# Mutating an antibody Fv against a GntR family regulator

The target is a GntR family transcriptional regulator from Pseudomonadaceae: MSSMREILELRLGLESQAVALAARRRTEEQLAAMRQALDDYQDALAGARSCVEADRRFHLLIAEATGNPYFGEIMRHPGDAPIPRNRIDSGERNGKELARHGYLANLEHEAILKAIRHQDPDAARAAMWSHLSNSRERFAPDE

The starting Fv, numbered sequentially along each chain: VH: QVQLVQSGAEVKKPGASVKVSCKASGYSFTIYNMHWVRQAPGQGLEWMGYIHIKFRRIKYNEKFKGKATMTSDTSASTAYMELSSLRSDDTAVYYCARQDYADSGLDYWGQGTTVTVSS VL: DIVMTQSPSTLSASVGDRVTITCKASQSYIIEAAWYQQKPGKAPKLLISDNSHRQSGVPSRFSGSGSGTEFTLTISSLQPDDFATYFCQQDSFRIYTFGQGTKLEIK

In silico complex, binder last:
């Protein structure tokens, strides 16, 4: 949990800048790939499967769309577990609350994609910052 | 200029099938979703589903699973929608429509294909 | 299933009137709403996407607003060409639903 908070803190700065660059530099093909990653996220969510791989791919595609290979290189760091699985066994949540959190995060992803599509770096930065801040709040149980 | 041109009207008997085509031009066919929407006489619009051509992602409205089959031919820039086991209440105009990457609006529509099912 | 309820179903108005059509979704997980105009025998025409984004070539008298579960289309000064049927459409993560339609008739 503490390493996840530290990772999300780094991601706040790194990915907010990456998404602003991606909004200016992305190609149509890269945007289409981002769309597919979010559709995969939704399919996993609706099927009660892990969204981790689809989430990772969405963020990596944004990093690649910066045209700066260091963003992707840093985010692909081997052995890291950047997003822990949601856990139904917490005892504090029911299935409705877990599904609600998933759909809220998915709305945040859609806002990011819209900003990138519209090539609006400031909107993209704000949307990514909000998303990662909300994700940090979701991983702070008992605080 | 984006254009979607659909196949001509069809008259079918109950139990038959029909395949409607939608030929696309003026844009990169493979990287946009293509939706199908039907409209029965005097009725509203009913969403049937979409296909993403490049990624072969297909999503059906649950009502049409097993009834509709969406396919494409990338070499012909053409999307297809086949209806099986036709009934009289399948009589409608069938539209293809393109969706942008992130916006949900269907920004370009085919002219519609009338399918009439009568005995 | 998400239901989109349009009101009114039929609207009678005169040229020059300001009209508002409302569309309400049964659930709150809506990415955006869009609005279409359809004339008899023609395909629908997209007017507004992303709640309020007017499409190219659509007159400025058409405007959209709303968020969450309630969305509106406003025509600020009706013209003769505006008498048609209007549909709202929602997107809930690539599952689409149209409202039942509003027929705008000349009074």

All structures here are computed, and every statement about binding rests on a predicted score for the interface, not on a measurement.

## Heavy CDR3 and the light-chain loops

What does heavy R57Q + D100E + A102Y do to the starting design, our first reference?

Prediction: Binding is greatly reduced. In the reference, heavy R57 forms salt bridges with target D39, D40 and D43, heavy D100 pairs with target R117, and heavy A102 rests against target L113, K114 and R117. The mutant has no reliable pose, so lost charge pairing and crowding by tyrosine are only possible causes.

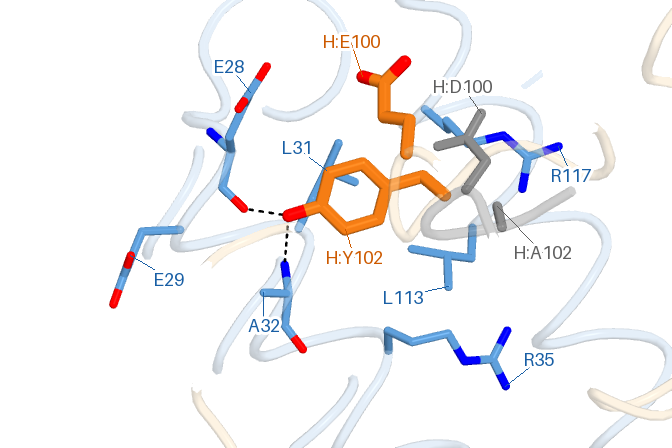
Heavy A102Y + D100E near target R35 and R117, with old side chains gray, new ones orange and target residues blue. Throughout, dashed lines are the polar contacts of just the one model drawn; the text follows the consensus of the predictions, so the two can differ.

How does heavy A102K + light Y29P + light F93R compare?

Prediction: It is inferior by the score. Heavy K102 pairs with target E28, which heavy Y101 releases, and light position 29 shifts from target Y103 to L107. Light R93 gives up phenylalanine's broad packing and sits near target R35 and R117, where repulsion probably contributes.

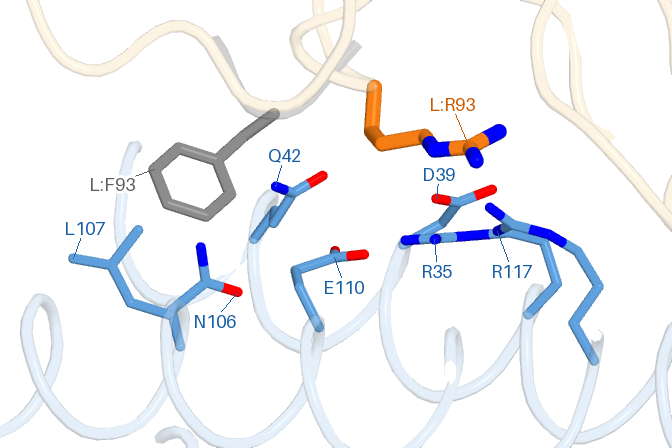
Light F93R with target R35, Q42, L107 and R117.

What follows from heavy D100Q + heavy A102K + light E32Q?

Prediction: Modelled binding is sharply reduced. The acids that paired with target R117 and K114 become neutral, and a lysine arrives beside them. That plausibly suits this basic patch poorly, though no dependable pose confirms it.

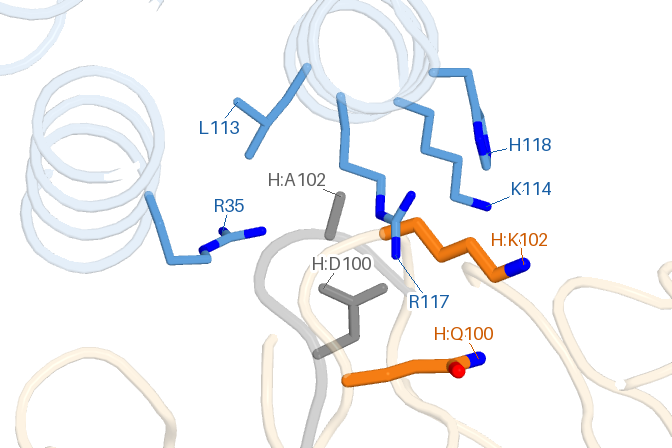
Heavy A102K + D100Q, laid onto the reference pose, near target K114 and R117.

How does light E32D + R94Q fare?

Prediction: This design is superior by the score and becomes the reference. Light D32 keeps the salt bridge to target K114. Light R94 sat near the similarly charged target R35, whereas glutamine hydrogen-bonds to target Q42, D43 and the D39 backbone. Trading repulsion for hydrogen bonds may explain the gain, but neither mutation is tested alone. Light D50 also exchanges its bridge to target K114 for contact with H118.

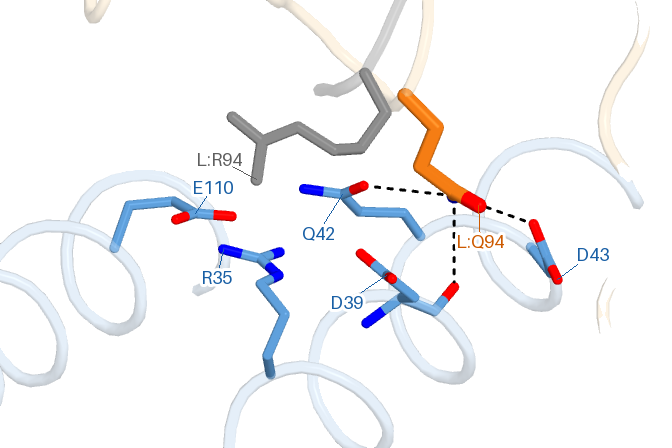
Light R94Q among target R35, D39, Q42 and D43.

What is the effect of heavy I31D + heavy Y101I + light F93M?

Prediction: Binding is much reduced from the new reference. There, heavy I31 touches target E29, heavy Y101 covers target E28, L31 and A32, and light F93 meets target Q42, L45 and Y103. The mutant's placement is uncertain; losing both rings and putting acid beside acid could each hurt.

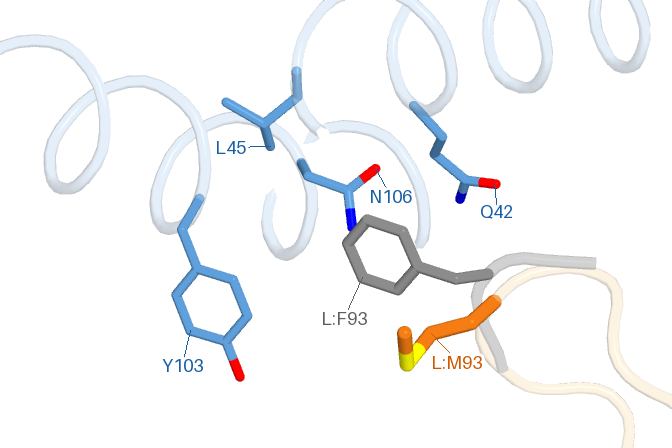
Light F93M, laid onto the reference pose, beside target Q42, L45 and Y103.

## The rim and the packing surfaces

Where does heavy H52N + heavy Q99E + light I30V stand?

Prediction: Computed binding is improved, and these mutations join the reference. Their own contacts do not explain why: heavy position 52 still only grazes target Q36, heavy position 99 has no steady partner, and light V30 loses a faint touch on target L107. Elsewhere, heavy F55 and S104 gain packing on target A32 and R117 respectively, while light Y29 releases target Y103 and light Q94 loses its bond to target Q42.

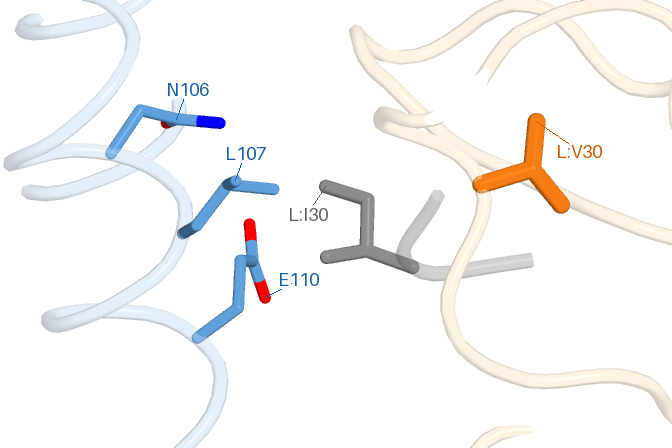
Light I30V near target N106, L107 and E110.

What happens with heavy S104D + light F93I?

Prediction: The design is inferior by the score. Heavy D104 adds a salt bridge to target R117, but light I93 no longer reaches target L45 and N106, and light H53 loses its hydrogen bond to target H118. These losses may outweigh the added charge pair.

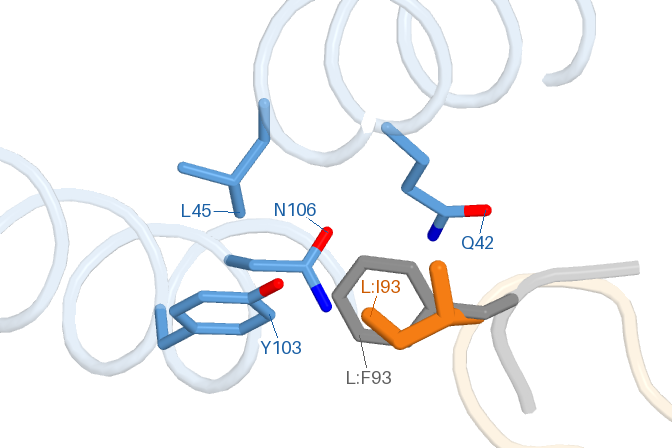
Light F93I with target Q42, L45, Y103 and N106.

How does heavy F55I + light D50G perform?

Prediction: It is far inferior by the score. Heavy F55 lay against target A32 and Q36, while light D50 bridged to target R117 and hydrogen-bonded to H118. No trustworthy pose emerges, but glycine has no side chain to supply those polar bonds.

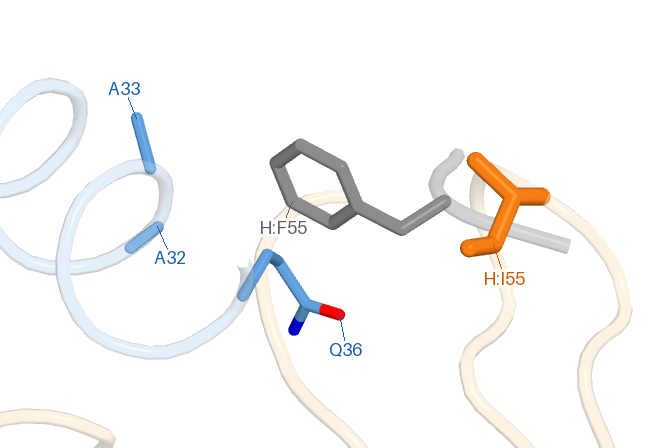
Heavy F55I, laid onto the reference pose, by target A32 and Q36.

And light D50F + Q94T?

Prediction: Expected binding is greatly reduced. Phenylalanine cannot pair with target R117, and threonine may be too short for glutamine's hydrogen bonds to target D39 and D43. Without a settled pose, both explanations are tentative.

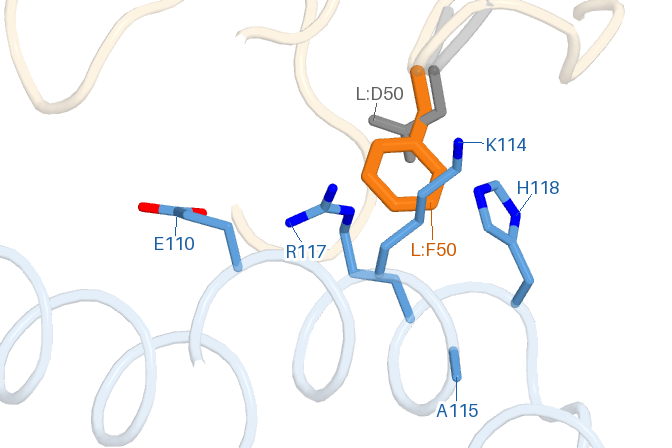
Light D50F, laid onto the reference pose, near target K114, R117 and H118.

What comes of heavy Y101R + A102P?

Prediction: Binding is reduced. Heavy Y101 covered target L31, A32 and R35; arginine instead pairs with target E28 but approaches the positive R26. Heavy P102 presses on target L31 and R35, where alanine made little contact. Heavy Y32 loses its bond to target E28 and heavy S104 leaves target R117, suggesting a costly rearrangement.

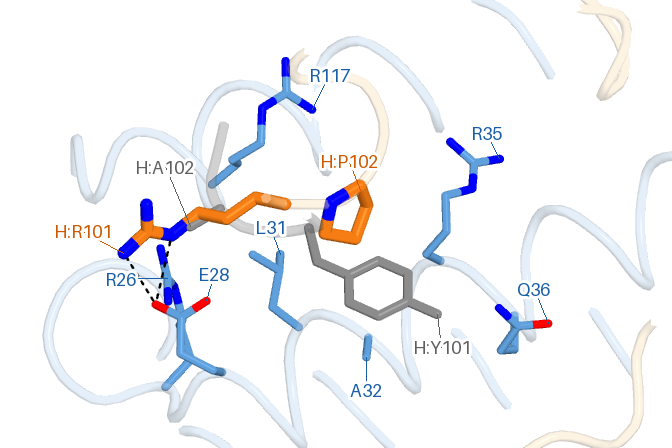
Heavy Y101R + A102P among target R26, E28, L31 and R35.

## The CDR2 loops and their neighbours

How does heavy F55K + light D32L compare with the reference?

Prediction: By the score, it is far inferior. Lysine replaces the ring on target A32 and Q36, and leucine removes the charge that paired with target K114. Either could matter, as the mutant cannot be placed reliably.

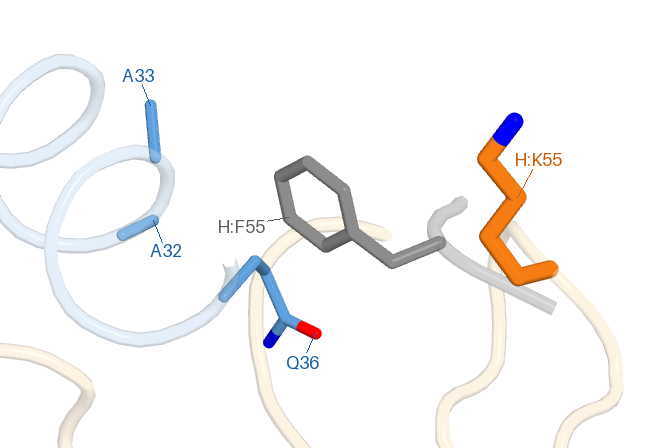
Heavy F55K, laid onto the reference pose, beside target A32 and Q36.

What does heavy N52T + R57F do?

Prediction: Modelled binding is strongly reduced. Heavy N52 only brushed target Q36, whereas heavy R57 hydrogen-bonded to it and paired with target D39, D40 and D43. Leaving that acidic cluster without arginine is the likelier cause, though the new pose is unresolved.

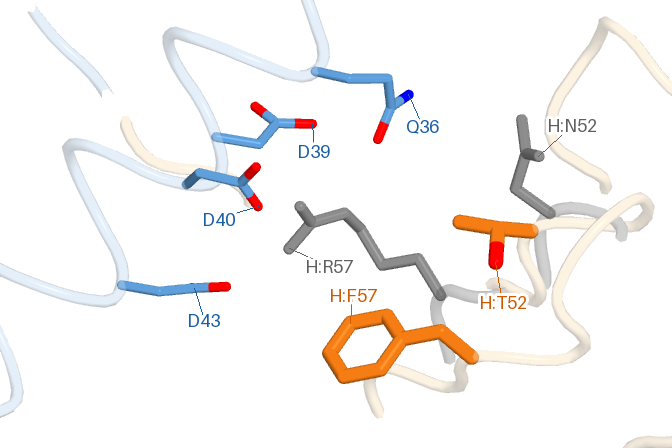
Heavy R57F + N52T, laid onto the reference pose, with target Q36, D39, D40 and D43.

How does heavy I31Y + F55L + Y101N turn out?

Prediction: This design is greatly inferior by the score. The replaced residues all lay along the target helix from E29 to Q36. Leucine and asparagine may cover it less well than flat rings, but there is no firm pose to check.

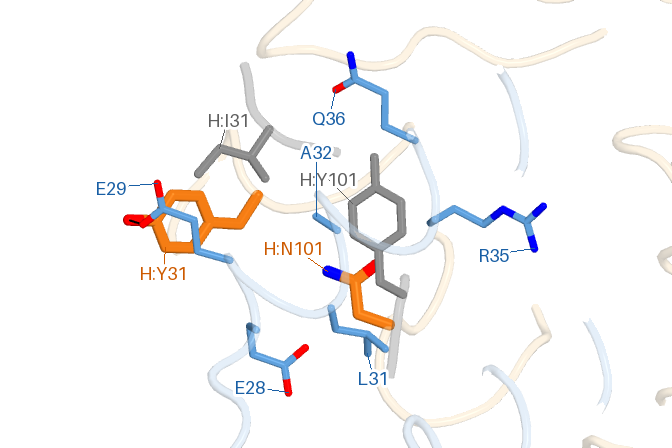
Heavy Y101N + I31Y near target E29, L31, A32 and R35.

What about heavy Y32K + heavy F55S + light H53K?

Prediction: Computed binding is much reduced. Heavy Y32 hydrogen-bonded to target E28, and light H53 to target H118. The mutant's geometry is uncertain; flexible lysines may not reproduce those bonds, and serine offers little packing surface.

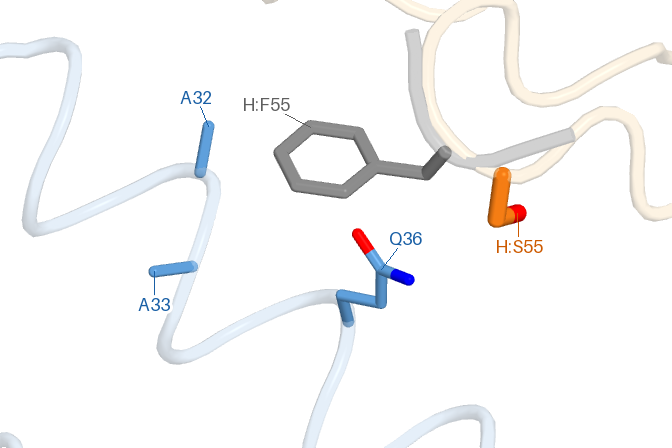
Heavy F55S beside target A32, A33 and Q36.

Where does heavy K59R + light Y29N + light D50K rank?

Prediction: It is inferior by the score. Heavy R59 keeps the bridge to target D43, and light N29 still skims target L107. Light K50 retains only packing on target H118, and light D32 loses its bridge to target K114. Charge reversal beside the basic patch seems the likeliest cause.

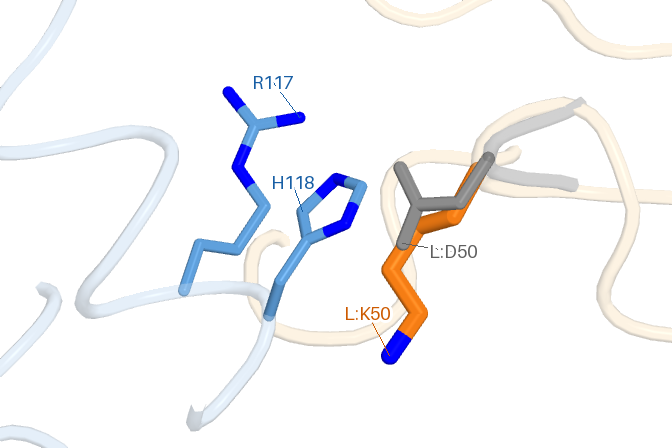
Light D50K near target R117 and H118, with the old binder laid onto the new pose.

What results from heavy R57N + light H53Y + light F93S?

Prediction: Expected binding is steeply reduced. The mutations remove the charge facing the target's aspartates, alter the partner of target H118 and strip the ring from target L45 and Y103. With no credible pose, their shares remain unknown.

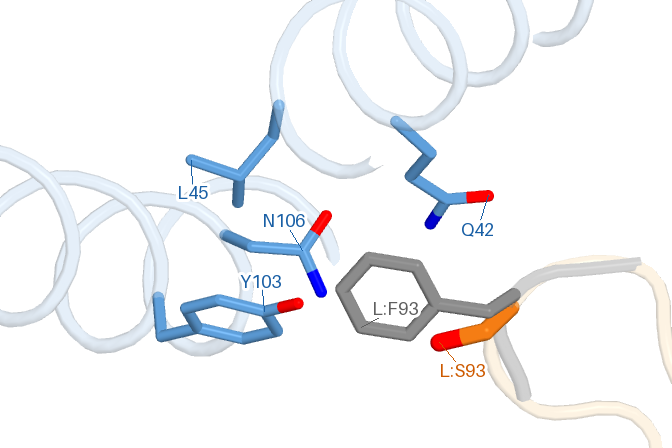
Light F93S, laid onto the reference pose, with target Q42, L45 and Y103.

How does heavy F55N + A102V + S104T fare?

Prediction: The design is far inferior by the score. Heavy N55 trades ring packing for a hydrogen bond to target Q36, while heavy R57 loses its own bond there. Heavy V102 settles on target E28, and heavy T104 stays against target R117. The new contacts apparently cannot offset those lost.

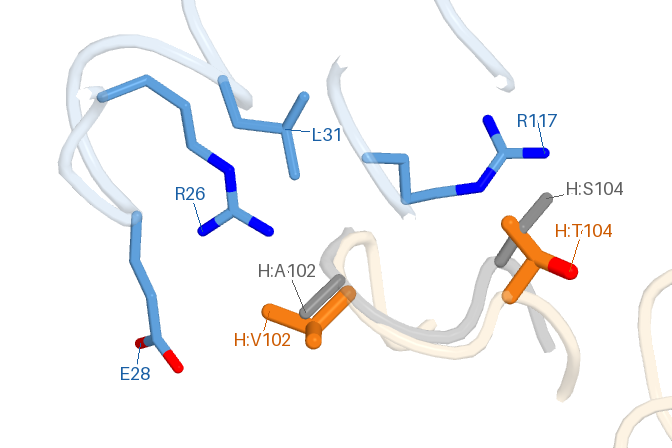
Heavy A102V + S104T near target E28, L31 and R117.

## What the target wants

The best design, far superior to the start by the score, carries heavy H52N + Q99E and light I30V + E32D + R94Q: VH: QVQLVQSGAEVKKPGASVKVSCKASGYSFTIYNMHWVRQAPGQGLEWMGYINIKFRRIKYNEKFKGKATMTSDTSASTAYMELSSLRSDDTAVYYCAREDYADSGLDYWGQGTTVTVSS VL: DIVMTQSPSTLSASVGDRVTITCKASQSYVIDAAWYQQKPGKAPKLLISDNSHRQSGVPSRFSGSGSGTEFTLTISSLQPDDFATYFCQQDSFQIYTFGQGTKLEIK

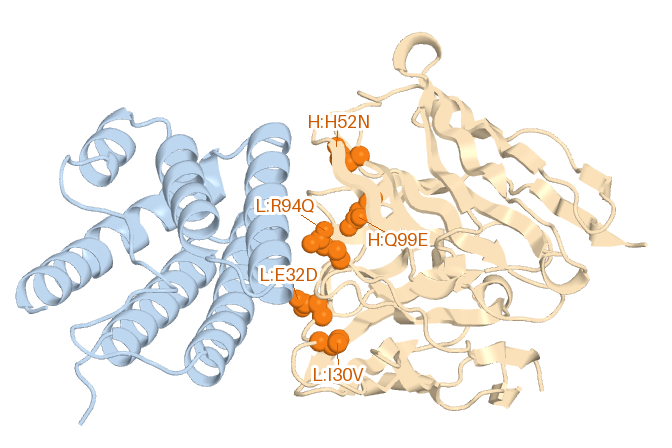
The final complex, with the target pale blue, the binder pale orange and side chains that differ from the start as orange spheres.

This interface is modelled with moderate confidence, and mutations always come in groups, so preferences at single positions are inferences.

The predictions favor matching the target's charged patches. Target D39, D40 and D43 suit positive side chains at heavy 57 and 59, with a neutral, hydrogen-bonding glutamine at light 94. Target K114 and R117 suit acids at light 32 and 50.

They also favor aromatic packing: heavy F55 on target A32 and Q36, heavy Y101 on target L31, A32 and R35, and light F93 on target Q42, L45, Y103 and N106. Heavy Y32 and light H53 add hydrogen bonds to target E28 and H118 respectively.

They disfavor replacing these rings, even with aliphatic side chains, enlarging heavy A102, neutralizing the salt-bridging residues, and placing positive charge near target R35, K114 or R117. An added salt bridge need not improve predicted binding when existing contacts are lost along with it.